# Mutating a minibinder against MazG

The surface this binder covers on MazG, a nucleoside triphosphate pyrophosphohydrolase from Legionellaceae, lies mostly toward the target's C-terminus. It combines aliphatic side chains on a helix with aromatic and polar residues on strands and loops.

Target sequence: MKQTIFDDIEHLEKEAILLGLRWETNAQIMAQIRSECLEIEEHLEAKDNREALQDEIGDLLHAVFSLCTYCNFDTELTLRKSLDKFEHRLNAVRAIAKEQGLENLQGKSFDELMRYWEMAKQRTMIPESAGVRGTKKALQLWEKVTQKELILNNVWCGQCSGVCRMISPVAIENSRTITLEGECATCGVKVARYLDEA

Starting binder, 76 residues: SHRILSLREISNMIRELPRKYPHQLGSDANEVAAAIMSRAINNIAEEGSVTEREFLDIARSVLARVGDYSEIIAQL

Folding the sequences together gives this model.
């Protein structure tokens, strides 16, 4: 298996800790991160040393991953979660623009762009129980299900060969349980999820 | 193993099944994947987590229910 940059980060952080180079407090790590941000701002303002700017950005990236390790989070998973969230919101922004007859958002002011981003955030959030359709009996069964958001956000999509959010869910009763049917939020293919069968 | 699995680990383990047994699972691959994911998520919803042992038991149970996959089950 190919060694990744995340493997390198975690290996080097472990080596540093073994040597005795470790963070003792949250404040120490946060001070380092703020210091890197200040250095980046100085170089951006001066616009005169692109190599130094790139080096400082690299130092910030490293400091953030060092914080991730300090908190005992997997670095690759942490970044993947953020990128997956960004991708879903970007797709929602694209859909909102299309609904308004726009091919893209070029030329919009920053404030207008932030409003589109906020609409995408709202569209990609589903309140617990909200938006599920079905017969009265199916909805009564669905109402008793715990952690509805976990279920709706972790549906297998055969087309994507991975996890997706189900949109437009319909609860359908089966003998003692329900099945959820809807579409993959990512690719639009029909997906189904059987609940509560051992 | 009593190790608790993350959602990423669960998804990766499910994705690897058809890659390791492409000819044996054939057209059943998506049904097996969906069923394993559904049961793993149900376990998290009800119990708070799913361990590696629980996940493998789920996978064996799903494979046994879907078809004659005793050779794959023995490899898990």
């Amino acid at each position: 298996m190919k060694q990744t940059i995340f493997d390198d980060i975690e290996h080097l952080e472990k080596e540093a800790i073994l040597l005795g180079l470790r963070w003792e407090t949250n404040a120490q790590i946060m001070a380092q991160i703020r210091s890197e941000c200040l250095e980046i701002e100085e170089h951006l303002e001066a616009k005169d040393n692109r190599e130094a700017l790139q080096d400082e950005i690299g130092d910030l990236l490293h400091a953030v991953f060092s914080l991730c390790t300090y908190c005992n989070f997997d670095t690759e998973l942490t970044l993947r979660k953020s990128l997956d969230k960004f991708e879903h919101r970007l797709n929602a922004v694209r859909a909102i623009a299309k609904e308004q007859g726009l091919e893209n958002l070029q030329g919009k002011s920053f404030d207008e762009l932030m409003r589109y981003w906020e609409m995408a955030k709202q569209r990609t959030m589903i309140p617990e129980s909200a938006g599920v359709r079905g017969t009265k009996k199916a909805l009564q069964l669905w109402e008793k299900v715990t952690q509805k958001e976990l279920i709706l956000n972790n549906v297998w999509c055969g087309q994507c060969s991975g996890v997706c959010r189900m949109i437009s869910p319909v609860a359908i009763e089966n003998s003692r349980t329900i099945t959820l049917e809807g579409e993959c939020a990512t690719c639009g293919v029909k997906v189904a999820r059987y609940l509560d069968e051992a | 193993s009593h190790r608790i699995l993350s959602l990423r680990e669960i998804s990766n383990m499910i994705r690897e099944l058809p890659r390791k047994y492409p000819h044996q699972l054939g057209s059943d691959a998506n049904e097996v994947a969906a069923a394993i994911m559904s049961r793993a998520i149900n376990n998290i919803a009800e119990e708070g987590s799913v361990t590696e042992r629980e996940f493998l038991d789920i996978a064996r149970s799903v494979l046994a229910r879907v078809g004659d996959y005793s050779e794959i089950i023995a490899q898990l």

All structures and binding effects described here are computed predictions, not laboratory measurements. Each round mutates the parent, meaning the best design so far, and is judged against it.

## Round 1: Arg8Tyr

Would Arg8Tyr make the binder better? Probably not; predicted binding looks unchanged, and the parent stays. Arg8, on the binder's first helix, forms a salt bridge with target Asp74, whereas tyrosine finds no lasting partner. That bridge seems to contribute little.

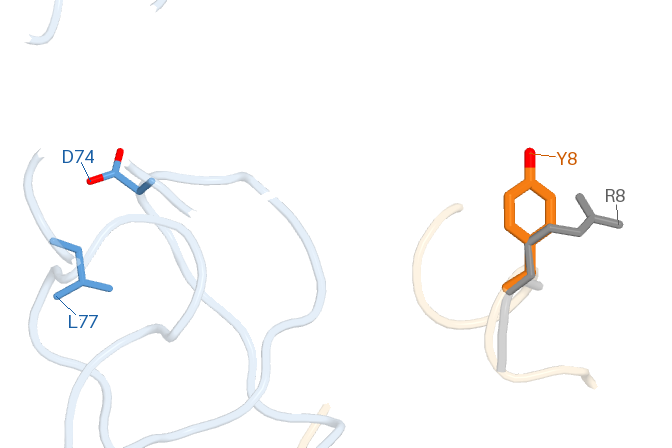
Arg8Tyr near target Asp74 and Leu77, with the old side chain gray, the new one orange and target residues blue. Here and below, any dashes link polar atoms that lie close in one sampled model; a bond that most other predictions lack is treated as absent in the text.

## Round 2: Ala34Trp/Met37Trp

Is binding worse or better with Ala34Trp/Met37Trp? Far worse, by prediction, so the pair is dropped. In the parent, both second-helix residues rest against target Trp156, and Met37 also meets target Val163. The variant cannot be placed reliably on the target. Two bulky rings may overcrowd this face, though neither can be blamed individually.

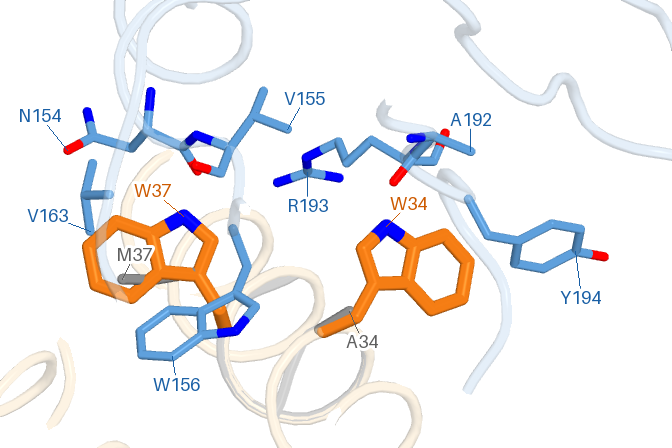
Ala34Trp/Met37Trp laid onto the parent's pose, near target Trp156, Val163 and Tyr194.

## Round 3: Ala35Arg

Does Ala35Arg render the binder less effective? No, it is predicted to bind far more effectively, and the variant becomes the parent. Alanine at this second-helix position has no stable contact, while arginine lies against target Tyr194 and forms a salt bridge with target Asp196. Its long stem and positive tip plausibly suit a ring beside an acid. Binder Ala34 and Ser38 also engage Tyr194, although some contacts elsewhere disappear.

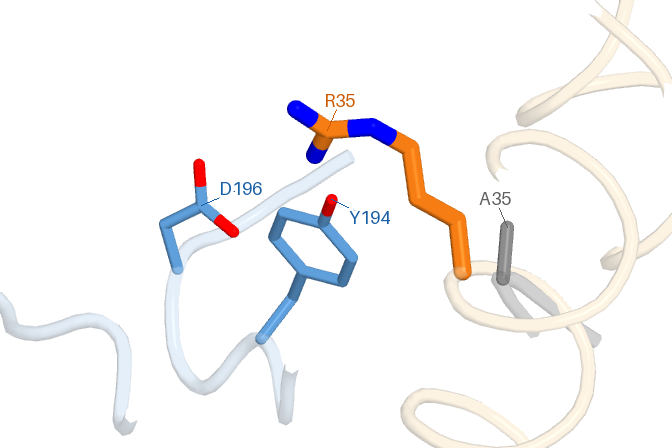
Ala35Arg with target Tyr194 and Asp196.

## Round 4: Ser11Ala/Glu46Arg

If the Ser11Ala/Glu46Arg variant were made, would it lose grip? No, its grip is expected to tighten, and both mutations carry forward. On the first helix, Ser11 grazes target Trp156 and Val163, while alanine grazes only Trp156. Position 46, on the second helix, has no settled partner before or after. These contacts do not explain the gain, and the credit cannot be divided.

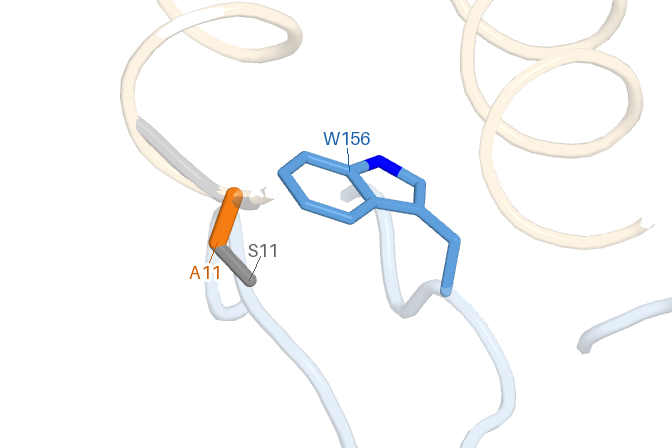
Ser11Ala beside target Trp156, with the old binder laid onto the new pose.

## Round 5: Arg35Leu

Does Arg35Leu make this binder stickier? No, it is modelled as far less sticky, so arginine stays. Leucine still leans on target Tyr194 but cannot form the salt bridge to target Asp196. Covering the ring is apparently not enough without the positive charge.

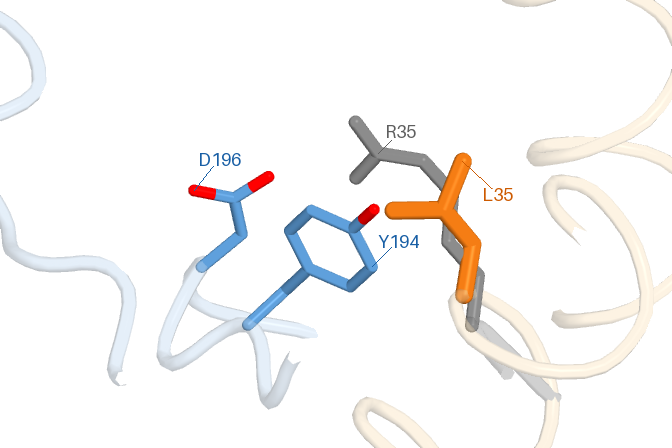
Arg35Leu with target Tyr194 and Asp196.

## Round 6: Arg15Lys/Ala34Gly

True or false: Arg15Lys/Ala34Gly changes binding very little? False; predicted binding deteriorates sharply, and the parent stands. Arg15, on the first helix, hydrogen-bonds to the backbone of target Ser161, whereas lysine only brushes that residue and target Trp156. Glycine removes the methyl group that meets target Tyr194 and may also destabilize the second helix. Either mutation could be responsible.

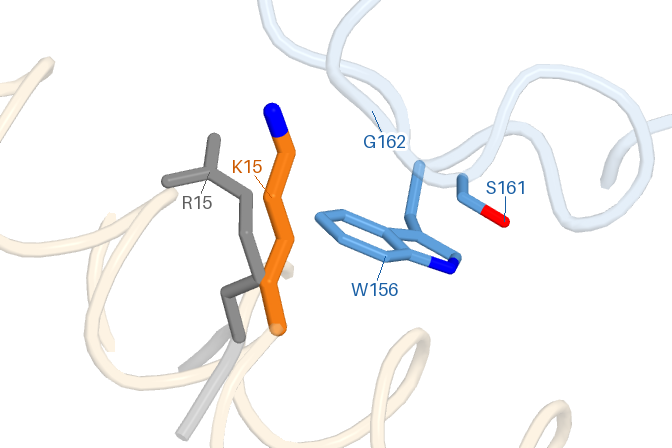
Arg15Lys near target Trp156, Ser161 and Gly162.

## Round 7: Arg35Lys/Arg39Glu

Would Arg35Lys/Arg39Glu improve the binder? Probably not; it looks far worse in prediction and is set aside. Lys35 keeps touching target Tyr194 but lacks the bridge to Asp196. One helical turn along, Glu39 loses arginine's contact with target Glu197, and the binder shifts its pose. An acid may be repelled by this acidic stretch, though the pair does not isolate that effect.

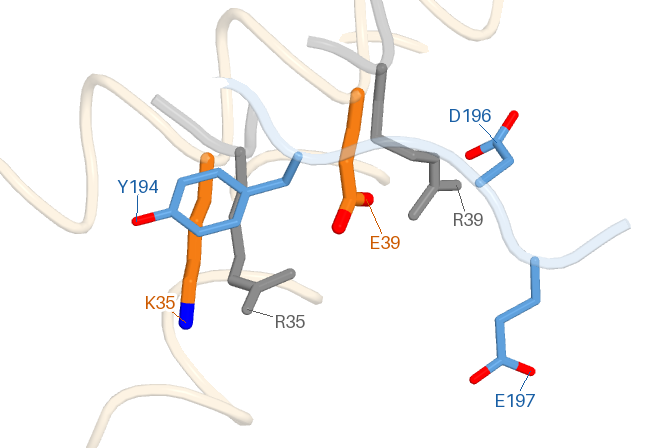
Arg35Lys/Arg39Glu with target Tyr194, Asp196 and Glu197.

## Round 8: Leu7Ile

Is binding worse or better with Leu7Ile? Better, as computed, and this variant is the new parent. Leu7, on the first helix, makes a backbone hydrogen bond to target Asp74; isoleucine instead sits against target Asn154. Binder Arg39 and Arg65 gain hydrogen bonds to the target backbone at Glu197 and Ala198, respectively. Branching closer to the backbone may subtly reseat the binder.

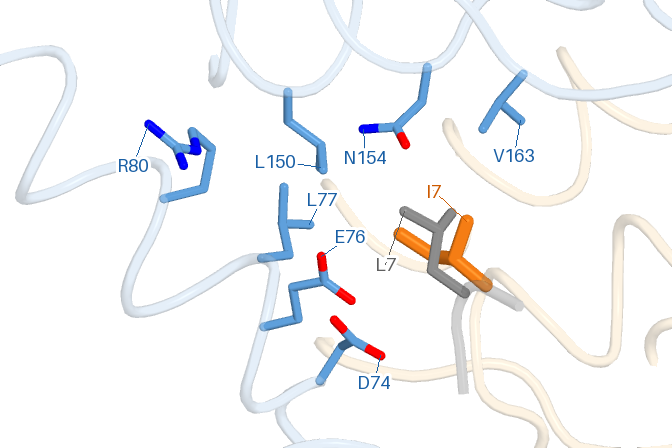
Leu7Ile amid target residues including Asp74, Leu77 and Asn154.

## Round 9: Asn12Glu/Arg35Lys

Does Asn12Glu/Arg35Lys render the binder less effective? No; predicted binding is about equal, and the parent is retained. Position 12, on the first helix, has no persistent contact either way. Lys35 meets target Tyr194 just as arginine does, and in this parent Arg35 has no steady bridge to target Asp196. Positive charge may therefore suffice here, which casts suspicion on Arg39Glu in round 7.

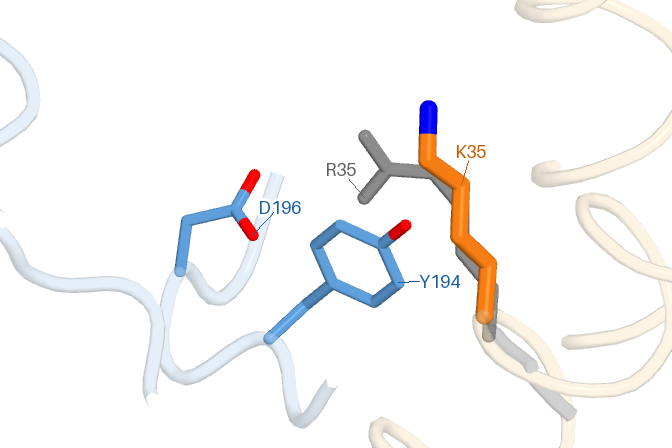
Arg35Lys with target Tyr194 and Asp196.

## Round 10: Ile41Asp

If the Ile41Asp variant were made, would it lose grip? Yes, its grip is expected to loosen, so isoleucine remains. From the second helix, Ile41 nestles among target Leu150, Ile151, Asn154 and Arg193. Aspartate gains a hydrogen bond to Asn154 and a salt bridge with Arg193, but abandons both aliphatic partners. The new bonds probably cannot repay the lost hydrophobic packing and the cost of stripping water from a charge.

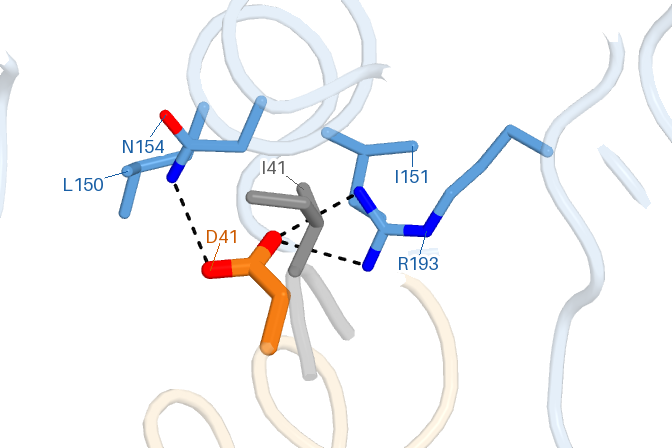
Ile41Asp among target Leu150, Ile151, Asn154 and Arg193.

## Round 11: Ile41Tyr/Arg65Asn

Does Ile41Tyr/Arg65Asn make the binder stickier? No, far less sticky by prediction, and neither mutation is kept. Tyrosine touches target Leu77 and hydrogen-bonds to Asn154, but leaves target Leu150, Ile151 and Arg193. On the third helix, Asn65 gives up arginine's salt bridge with target Asp196 and its hold on Ala198. Two patches are disturbed at once, so the blame is uncertain.

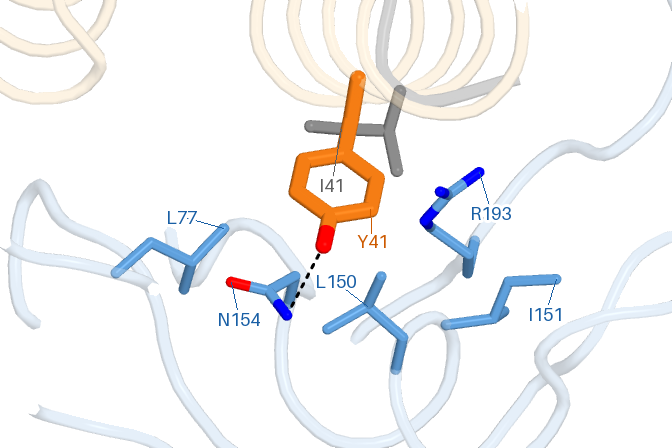
Ile41Tyr among target Leu77, Leu150, Ile151, Asn154 and Arg193.

## Round 12: Glu31Ile

True or false: Glu31Ile changes binding very little? True, according to the prediction, so the parent holds. Glu31, on the second helix, only skims target Tyr194, while isoleucine settles against it. Meanwhile, target Asp196 trades binder Arg65 for Arg35 as its salt-bridge partner, and Arg65 loses a hydrogen bond. Gains and losses may cancel.

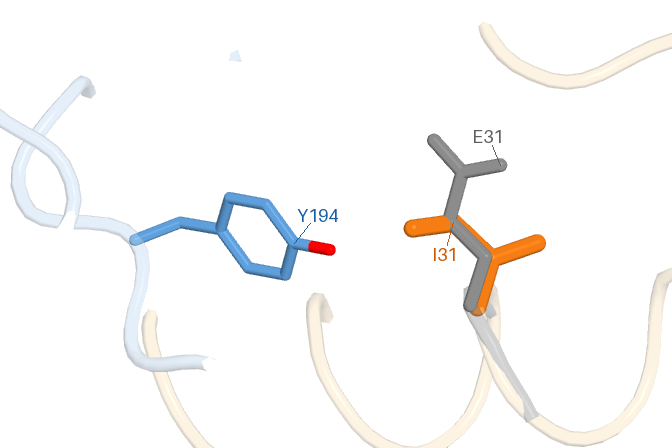
Glu31Ile beside target Tyr194.

## Round 13: Ile14Met

Would Ile14Met make the binder better? Probably not; modelled binding looks worse, and isoleucine stays. Both side chains reach from the first helix to target Trp156, so the contacts alone offer no explanation. Perhaps the stiffer, branched isoleucine fits the ring with less loss of freedom.

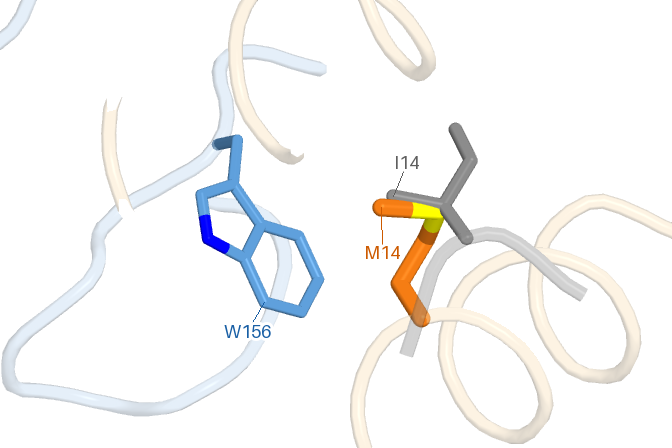
Ile14Met beside target Trp156.

## Round 14: Arg3His

Is binding worse or better with Arg3His? Neither; the prediction is essentially unchanged, and the parent continues. Position 3 lies in a loop near the binder's N-terminus, where neither residue consistently touches the target, which likely explains the indifference.

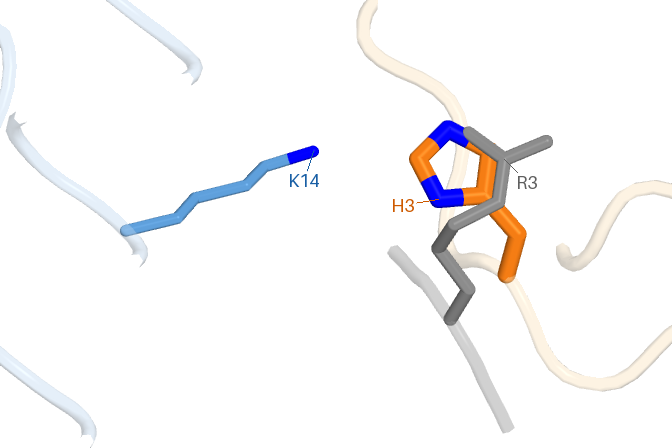
Arg3His with target Lys14.

## Round 15: Ala11Leu/Arg35Ile

Does Ala11Leu/Arg35Ile render the binder less effective? Yes, predicted binding is far weaker, and the pair is discarded. Leu11 presses against target Trp156 and Gly162, where alanine only grazes the tryptophan. Ile35 preserves contact with target Tyr194 but removes the charge. The resemblance to Arg35Leu points to position 35, although crowding by Leu11 cannot be excluded.

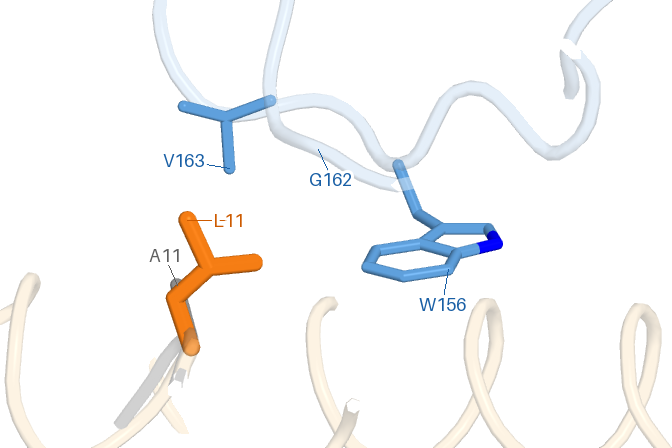
Ala11Leu near target Trp156, Gly162 and Val163, with the old binder laid onto the new pose.

## The resulting design

The best design is the round 8 variant, carrying Leu7Ile/Ser11Ala/Ala35Arg/Glu46Arg. It is predicted to bind far better than the start, and its confidently modelled interface includes a salt bridge from binder Arg46 to target Glu197.

Final sequence: SHRILSIREIANMIRELPRKYPHQLGSDANEVAARIMSRAINNIAREGSVTEREFLDIARSVLARVGDYSEIIAQL

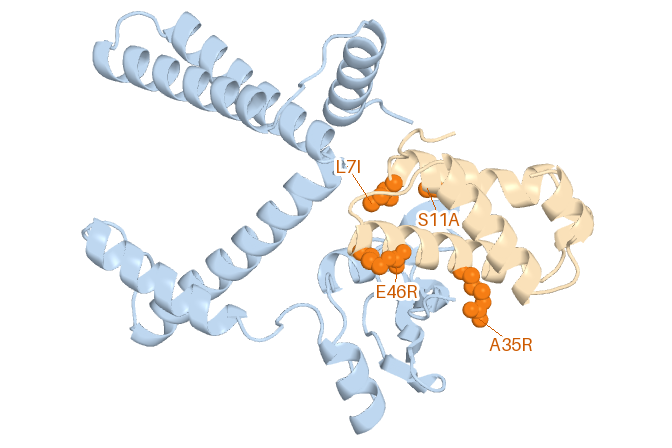
The final complex, with the target pale blue, the binder pale orange and side chains that differ from the start as orange spheres.

So what does this target want from a binder? The predictions favor a long, positive side chain at binder position 35, against target Tyr194: arginine, or apparently lysine in a suitable background. Binder arginines 39, 46 and 65 complement the target's acidic tail, although none is tested alone.

They also favor isoleucine at binder positions 7, 14 and 41, facing target Asn154, Trp156 and the Leu150 and Ile151 patch, respectively. Binder Arg15, Ala34 and Met37 seem worth keeping on the evidence of paired mutations, while positions 3, 8, 12 and 31 tolerate the substitutions tried.

The predictions argue against aliphatic residues at binder position 35, aspartate at 41 and methionine at 14. Less certainly, they discourage an acid at 39, tyrosine at 41, glycine at 34 and bulky rings at 34 and 37.